# An antibody Fv against a molybdopterin synthase sulfur carrier subunit

The surface covered by the antibody ran from an acidic patch, across a loop bearing isoleucine and proline, to a helix with both polar and hydrophobic side chains. It belonged to the molybdopterin synthase sulfur carrier subunit from Bacteroidota. All structures and binding effects described here were computed, and none was measured.

Target: MGSVEHKFKVLAFGMIAEKLKTSELELEGIPSTEVLKGYLFQQYPEIKDTKFSISVNRKQVKGDSPIPNEAEVALLPPFSGG

Starting Fv: VH: QVQLQESGPGLVKPSETLSLTCTVSGFTSSKLAIHWVRQAPGKGLEWLGVINTDGSTTYNTPFTSRLTISVDTSKNQFSLKLSSVTAADTAVYYCAREIAFAFYHWGQGTLVTVSS VL: EIVLTQSPDFQSVTPKEKVTITCRASQSVDLNLHWYQQKPDQSPKLLIKHARYLVDGIPSRFSGSGSGTDFTLTINSLEAEDAATYYCQQSDSTTWTFGQGTKLEIK

This is the structural model for those sequences.
Amino acid sequence: MGSVEHKFKVLAFGMIAEKLKTSELELEGIPSTEVLKGYLFQQYPEIKDTKFSISVNRKQVKGDSPIPNEAEVALLPPFSGG
Amino acid sequence: QVQLQESGPGLVKPSETLSLTCTVSGFTSSKLAIHWVRQAPGKGLEWLGVINTDGSTTYNTPFTSRLTISVDTSKNQFSLKLSSVTAADTAVYYCAREIAFAFYHWGQGTLVTVSS
Amino acid sequence: EIVLTQSPDFQSVTPKEKVTITCRASQSVDLNLHWYQQKPDQSPKLLIKHARYLVDGIPSRFSGSGSGTDFTLTINSLEAEDAATYYCQQSDSTTWTFGQGTKLEIK
Repeated sequence: MGSVEHKFKVLAFGMIAEKLKTSELELEGIPSTEVLKGYLFQQYPEIKDTKFSISVNRKQVKGDSPIPNEAEVALLPPFSGG
Repeated sequence: QVQLQESGPGLVKPSETLSLTCTVSGFTSSKLAIHWVRQAPGKGLEWLGVINTDGSTTYNTPFTSRLTISVDTSKNQFSLKLSSVTAADTAVYYCAREIAFAFYHWGQGTLVTVSS
Repeated sequence: EIVLTQSPDFQSVTPKEKVTITCRASQSVDLNLHWYQQKPDQSPKLLIKHARYLVDGIPSRFSGSGSGTDFTLTINSLEAEDAATYYCQQSDSTTWTFGQGTKLEIK
């Protein structure tokens, strides 16, 4: 039985990568971008005050979006310099 | 693919220490989060605590004085010790593997009876 | 501690009916709420993760909804094998809790 779902890669850039202490994470079991943000804030509290946008497979997403299996998710610095 | 198996004595005397082992196999990740959950006969599920492969733990508040969860990383064995047991500790004890906050894989459970 | 209160505690149901089970949290858990099915003498089985995401291999008649404090598990057309006890579980705080359970029996 397939008991593990939704493996994907998270690429972190800039200050986010510094606070995560890595530029890449391999995660599983996280079905959407809103769930991903909650997971990251709980596991890595240092990034709660860091603004970033999310792309899924090189498409920037707004609001809660699904994360497909084997996706590439990027955590990107904000455009406006905030 | 991931398999968890609880083992340990099924009978423990009051005031003694309950000791269980969870053996984990079939995984491909170097990181595991293993939780212990128990269920008294006819009752609901009660979360006891978690350990990660780095040895870090969190225990449910009522158990902080009596519970120790540990890991032997060379054997992928996760241990639970609950001291000073009473009849109220009679339960089926499960270990469960968490992925992203949800319990995807459960052992079959082992009944521990606390009786004189 | 976050207390999860399920309703009802018990329900006797007829096959093909729609069944709704609720879980209320004593404080917001956002989407950190998961649902399990447990049949007699078996380990719990994850059904719904993160409030509303169906786990692979679980029949599509199961669905979850809600966020914050009020959550619902729905079985749209009950099957006989769905007779079981259902639990919600929160993962929002450092200590995790389960609801008290909802037992479904078949009439």

Numbering is sequential along each chain and follows no antibody scheme. Binder residues are marked VH or VL, and all others are the target's. Each design was made from the best so far, the incumbent, and compared with it.

## The VL loops and neighboring CDR-H3

The first design carried VL p.His50Glu/p.Asp56Ser in CDR-L2, where the histidine had rested on Val35 and the aspartate had lain near the like-charged Glu5. It underperformed severely in silico and was dropped. No reliable pose emerged. A carboxylate beside Val35 may have been costly, but the edits were not separated.

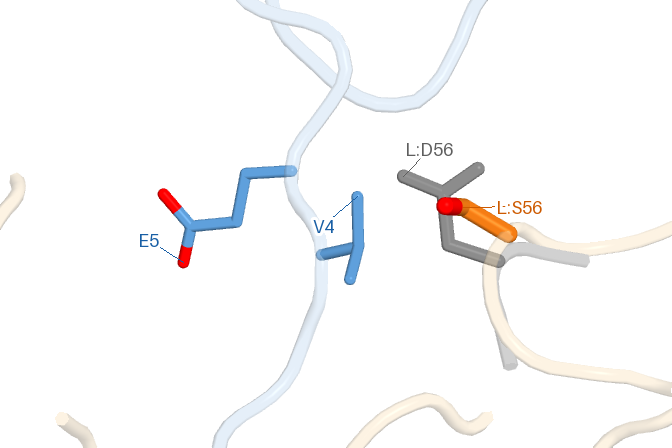
VL p.Asp56Ser near Val4 and Glu5, with the old side chain gray, the new one orange and target residues blue. In every panel, a dashed line is a polar contact in that particular model; the text counts only contacts that most of the models share.

VL p.Leu31His/p.Arg52Asn replaced a CDR-L1 leucine lying against Glu34 and a CDR-L2 arginine that grazed the same residue. The predicted effect was negative. The complex could not be modelled with confidence, leaving the cause open.

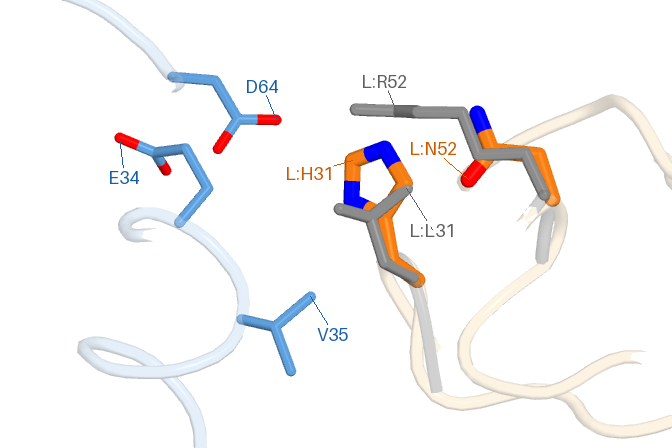
VL p.Leu31His/p.Arg52Asn with Glu34, Val35 and Asp64.

VH p.Ile99His/VL p.Asp92Gly altered a CDR-H3 contact with Glu28 and a faint CDR-L3 contact with Gln42. This design was far inferior by the score. Its placement on the target was uncertain, and neither edit could be blamed alone.

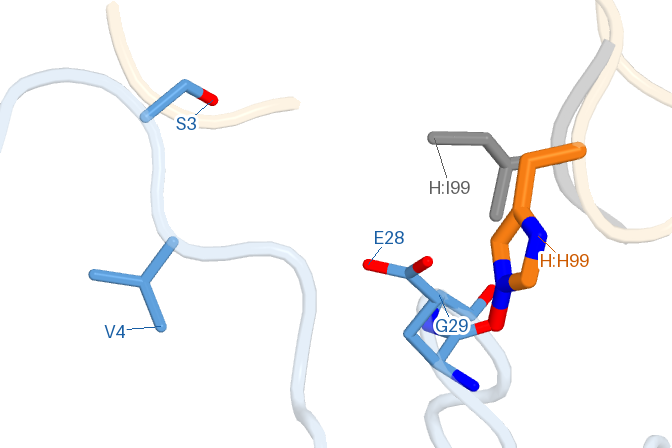
VH p.Ile99His with Ser3, Val4, Glu28 and Gly29.

VL p.Leu31Arg changed only the leucine beside Glu34. The predicted effect was neutral, so the starting Fv remained the incumbent. The arginine formed a salt bridge with Asp64, while VH Ala100 lost its packing against Tyr39 and VH Tyr104 against Glu5. The gain and losses may have cancelled.

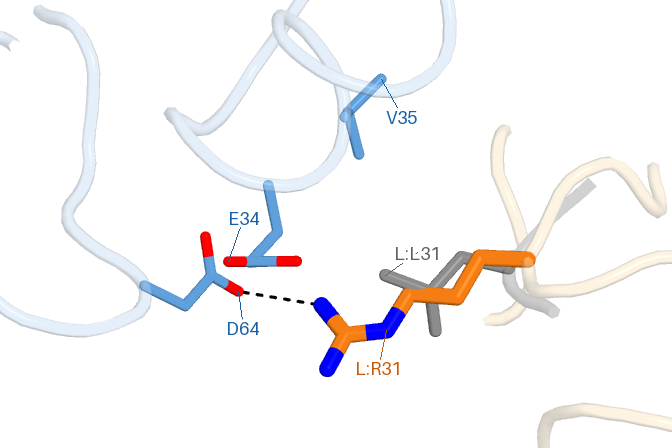
VL p.Leu31Arg with Glu34, Val35 and Asp64.

In CDR-L2, VL p.Tyr53Phe/p.Val55Met replaced a tyrosine that lay on Pro31 and hydrogen-bonded to Ser32 and Asp64, along with a valine that brushed Glu5. The design outperformed the incumbent in silico, and both edits were carried forward. The phenylalanine settled against Pro31, Ser32 and Val35, the methionine made no lasting contact, and VH Tyr104 no longer packed against Glu5. Nonpolar packing may have suited this patch better than hydrogen bonds that competed with water, although an indirect contribution from the methionine remained possible.

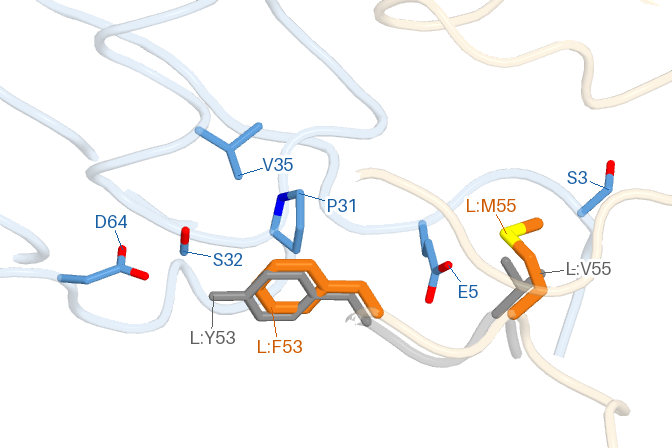
VL p.Tyr53Phe/p.Val55Met with Glu5, Pro31, Ser32, Val35 and Asp64.

## CDR-H3 and CDR-L3

VH p.His105Thr exchanged a histidine that only skimmed Val4. The design was level with the incumbent by the score and was not kept. The threonine had no stable partner, while VH Ile99 gained contact with Glu5. The histidine had probably contributed little.

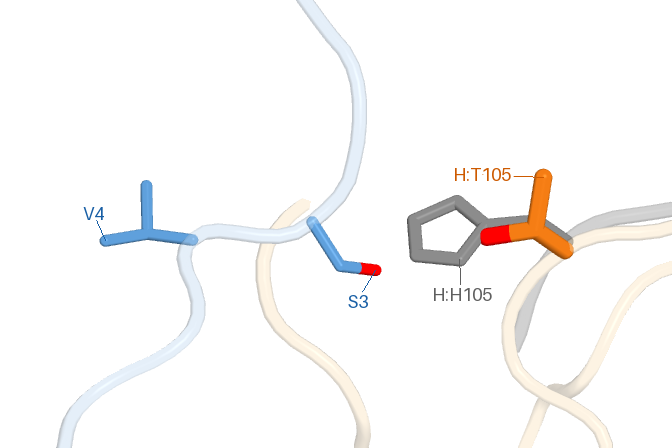
VH p.His105Thr with Ser3 and Val4.

VL p.Asp92Arg reversed the charge of a residue in marginal contact with Gln42. The edit was computed to be favorable and joined the incumbent. The arginine was linked to Gln42 by a backbone hydrogen bond. That bond may have helped, as may the removal of a negative charge facing a rather acidic site.

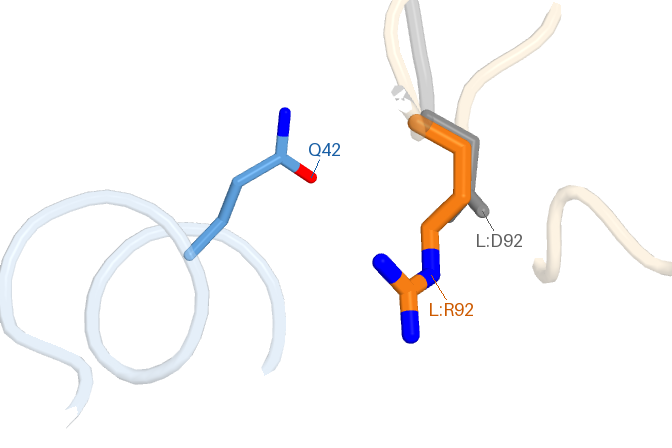
VL p.Asp92Arg with Gln42.

VH p.Phe101Pro replaced the ring that lay across Tyr39, Gln42 and Gln43 on the target helix. The predicted effect was strongly negative. No dependable pose was found. Proline probably sacrificed the aromatic packing and may also have distorted CDR-H3.

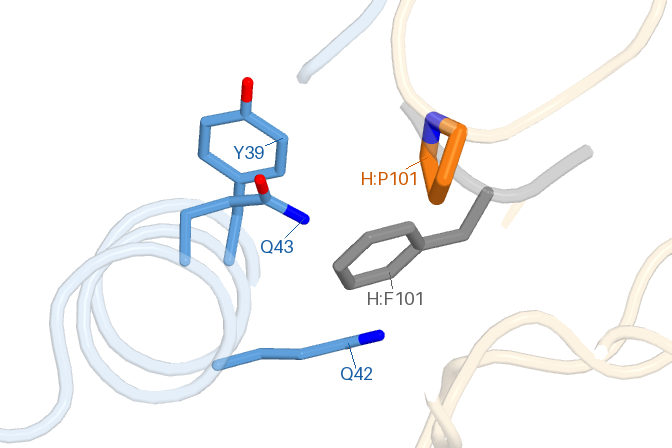
VH p.Phe101Pro with Tyr39, Gln42 and Gln43.

VH p.Ile99Lys put a positive charge where isoleucine had pressed against Glu28. It underperformed by a wide margin in silico. Yet the lysine retained that packing and formed salt bridges with Glu5 and Glu28, and VL His50 gained contact with Pro31. The contacts did not explain the loss, though stripping water from the charges may have cost more than pairing them returned.

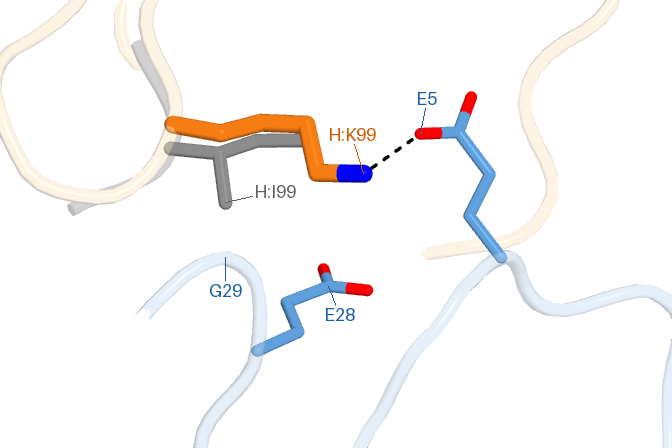
VH p.Ile99Lys with Glu5, Glu28 and Gly29.

VH p.Ile99Ala shortened the same side chain beside Glu28. The result was inferior by the score, though less so than with lysine. Alanine still reached Glu28 but presumably filled the space less completely.

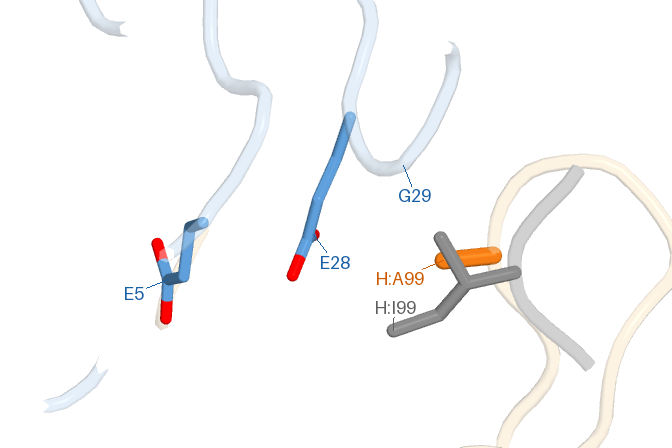
VH p.Ile99Ala with Glu5, Glu28 and Gly29.

## The target helix and the acidic patch

VL p.His50Ile substituted a branched aliphatic group for the imidazole on Val35. The edit was computed to be highly unfavorable and was discarded. Isoleucine also packed against Val35, so the contacts offered no explanation. The flat shape or polarity of histidine may have mattered.

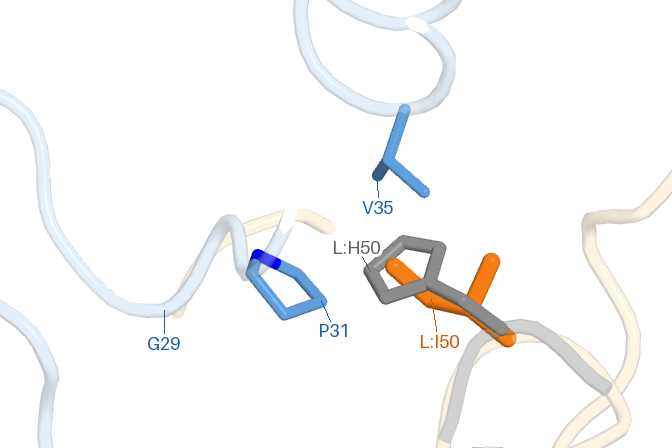
VL p.His50Ile with Gly29, Pro31 and Val35.

VH p.Tyr104Val trimmed a CDR-H3 tyrosine that by then only brushed Gly29. Superior by the score, this design became the incumbent. The valine made just a glancing contact with Glu5, but VH Ile99 now packed against that glutamate. Less bulk may have let the loop sit better. The new packing alone seemed insufficient, since it had also appeared with the neutral VH p.His105Thr.

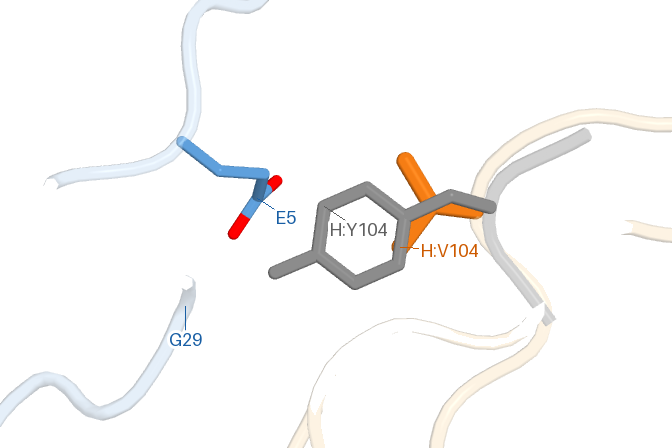
VH p.Tyr104Val with Glu5 and Gly29.

VL p.Asp56Ser/p.Arg92Ile removed an aspartate that grazed Ser3 and the arginine that shared a backbone hydrogen bond with Gln42 while lying near the like-charged Lys48. The predicted effect was negative, and the incumbent stood. The serine made no persistent contact, and the isoleucine scarcely met Gln42. Loss of the hydrogen bond was a plausible cause, although the serine's share was unknown.

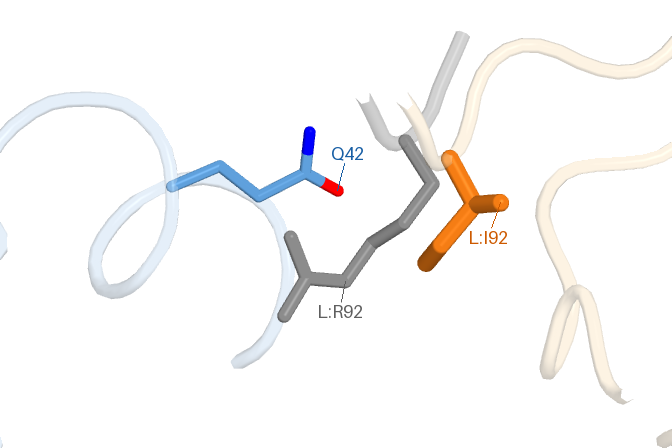
VL p.Arg92Ile with Gln42.

VH p.Phe101Leu placed a smaller hydrophobic residue where the ring had covered Tyr39, Gln42 and Gln43. The design underperformed in silico. Leucine held Tyr39 and Gln42 but not Gln43, and Glu5 lost both its packing with VH Ile99 and its salt bridge with VL Lys49. Together with the proline result, this suggested that the full ring helped seat the Fv.

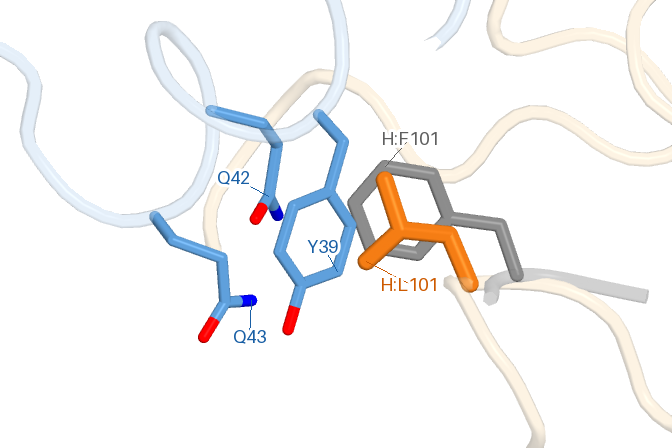
VH p.Phe101Leu with Tyr39, Gln42 and Gln43.

## The target strands

In CDR-H1, VH p.Thr28Gln replaced a threonine hydrogen-bonded to Lys7. The edit was computed to be neutral and was not adopted. Glutamine found no steady partner, which suggested that the bond had been worth little.

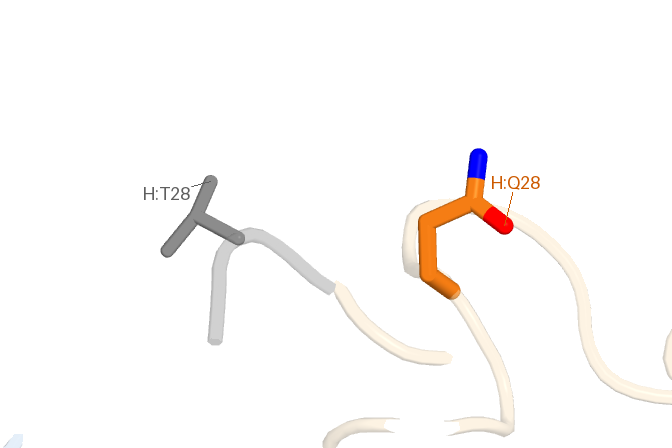
VH p.Thr28Gln, with the old binder laid onto the new pose and no target residue near enough to draw.

VH p.Ile99Tyr introduced an aromatic ring where isoleucine had nestled against Glu5 and Glu28. The design was far inferior by the score. It yielded no trustworthy pose, perhaps because the ring was too large for the space.

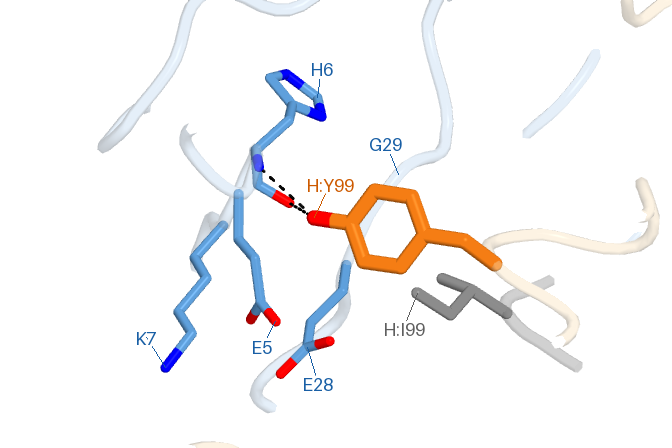
VH p.Ile99Tyr with Glu5, His6, Lys7, Glu28 and Gly29.

## The interface as a whole

The best design combined VH p.Tyr104Val with VL p.Tyr53Phe/p.Val55Met/p.Asp92Arg. It far outperformed the starting Fv in silico, and its interface was predicted with confidence.

Final Fv: VH: QVQLQESGPGLVKPSETLSLTCTVSGFTSSKLAIHWVRQAPGKGLEWLGVINTDGSTTYNTPFTSRLTISVDTSKNQFSLKLSSVTAADTAVYYCAREIAFAFVHWGQGTLVTVSS VL: EIVLTQSPDFQSVTPKEKVTITCRASQSVDLNLHWYQQKPDQSPKLLIKHARFLMDGIPSRFSGSGSGTDFTLTINSLEAEDAATYYCQQSRSTTWTFGQGTKLEIK

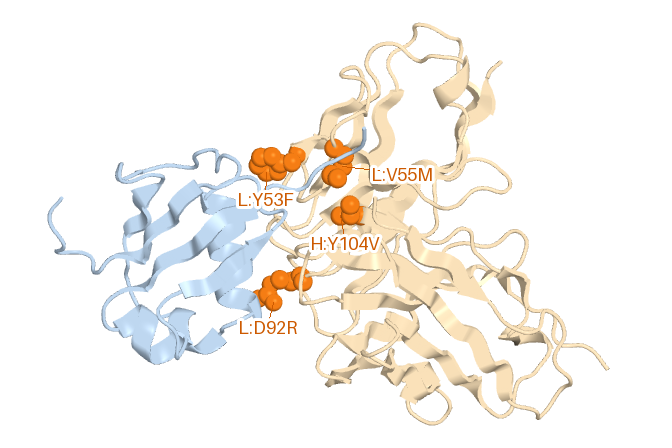
The final complex, with the target pale blue, the binder pale orange and side chains that differ from the start as orange spheres.

Along the target helix, the predictions favored phenylalanine at VH 101 across Tyr39, Gln42 and Gln43, histidine at VL 50 on Val35, and arginine at VL 92 beside Gln42. Phenylalanine at VL 53, tested only together with methionine at VL 55, was preferred for the patch around Pro31. Near the acidic patch, they favored a medium-sized nonpolar isoleucine at VH 99 and a compact valine at VH 104. Modelled salt bridges joined VH Arg97 to Glu28, VL Lys49 to Glu5, and VL Arg52 to Glu34 and Asp64, although none of these binder residues was edited alone.

The predictions disfavored removing the ring at VH 101 or VL 50, and placing a small, aromatic or positively charged residue at VH 99, even one that formed salt bridges. The single edits tried at VH 28, VH 105 and VL 31 made little difference. Overall, the predictions appeared to favor a close fit of shape over simply adding polar contacts.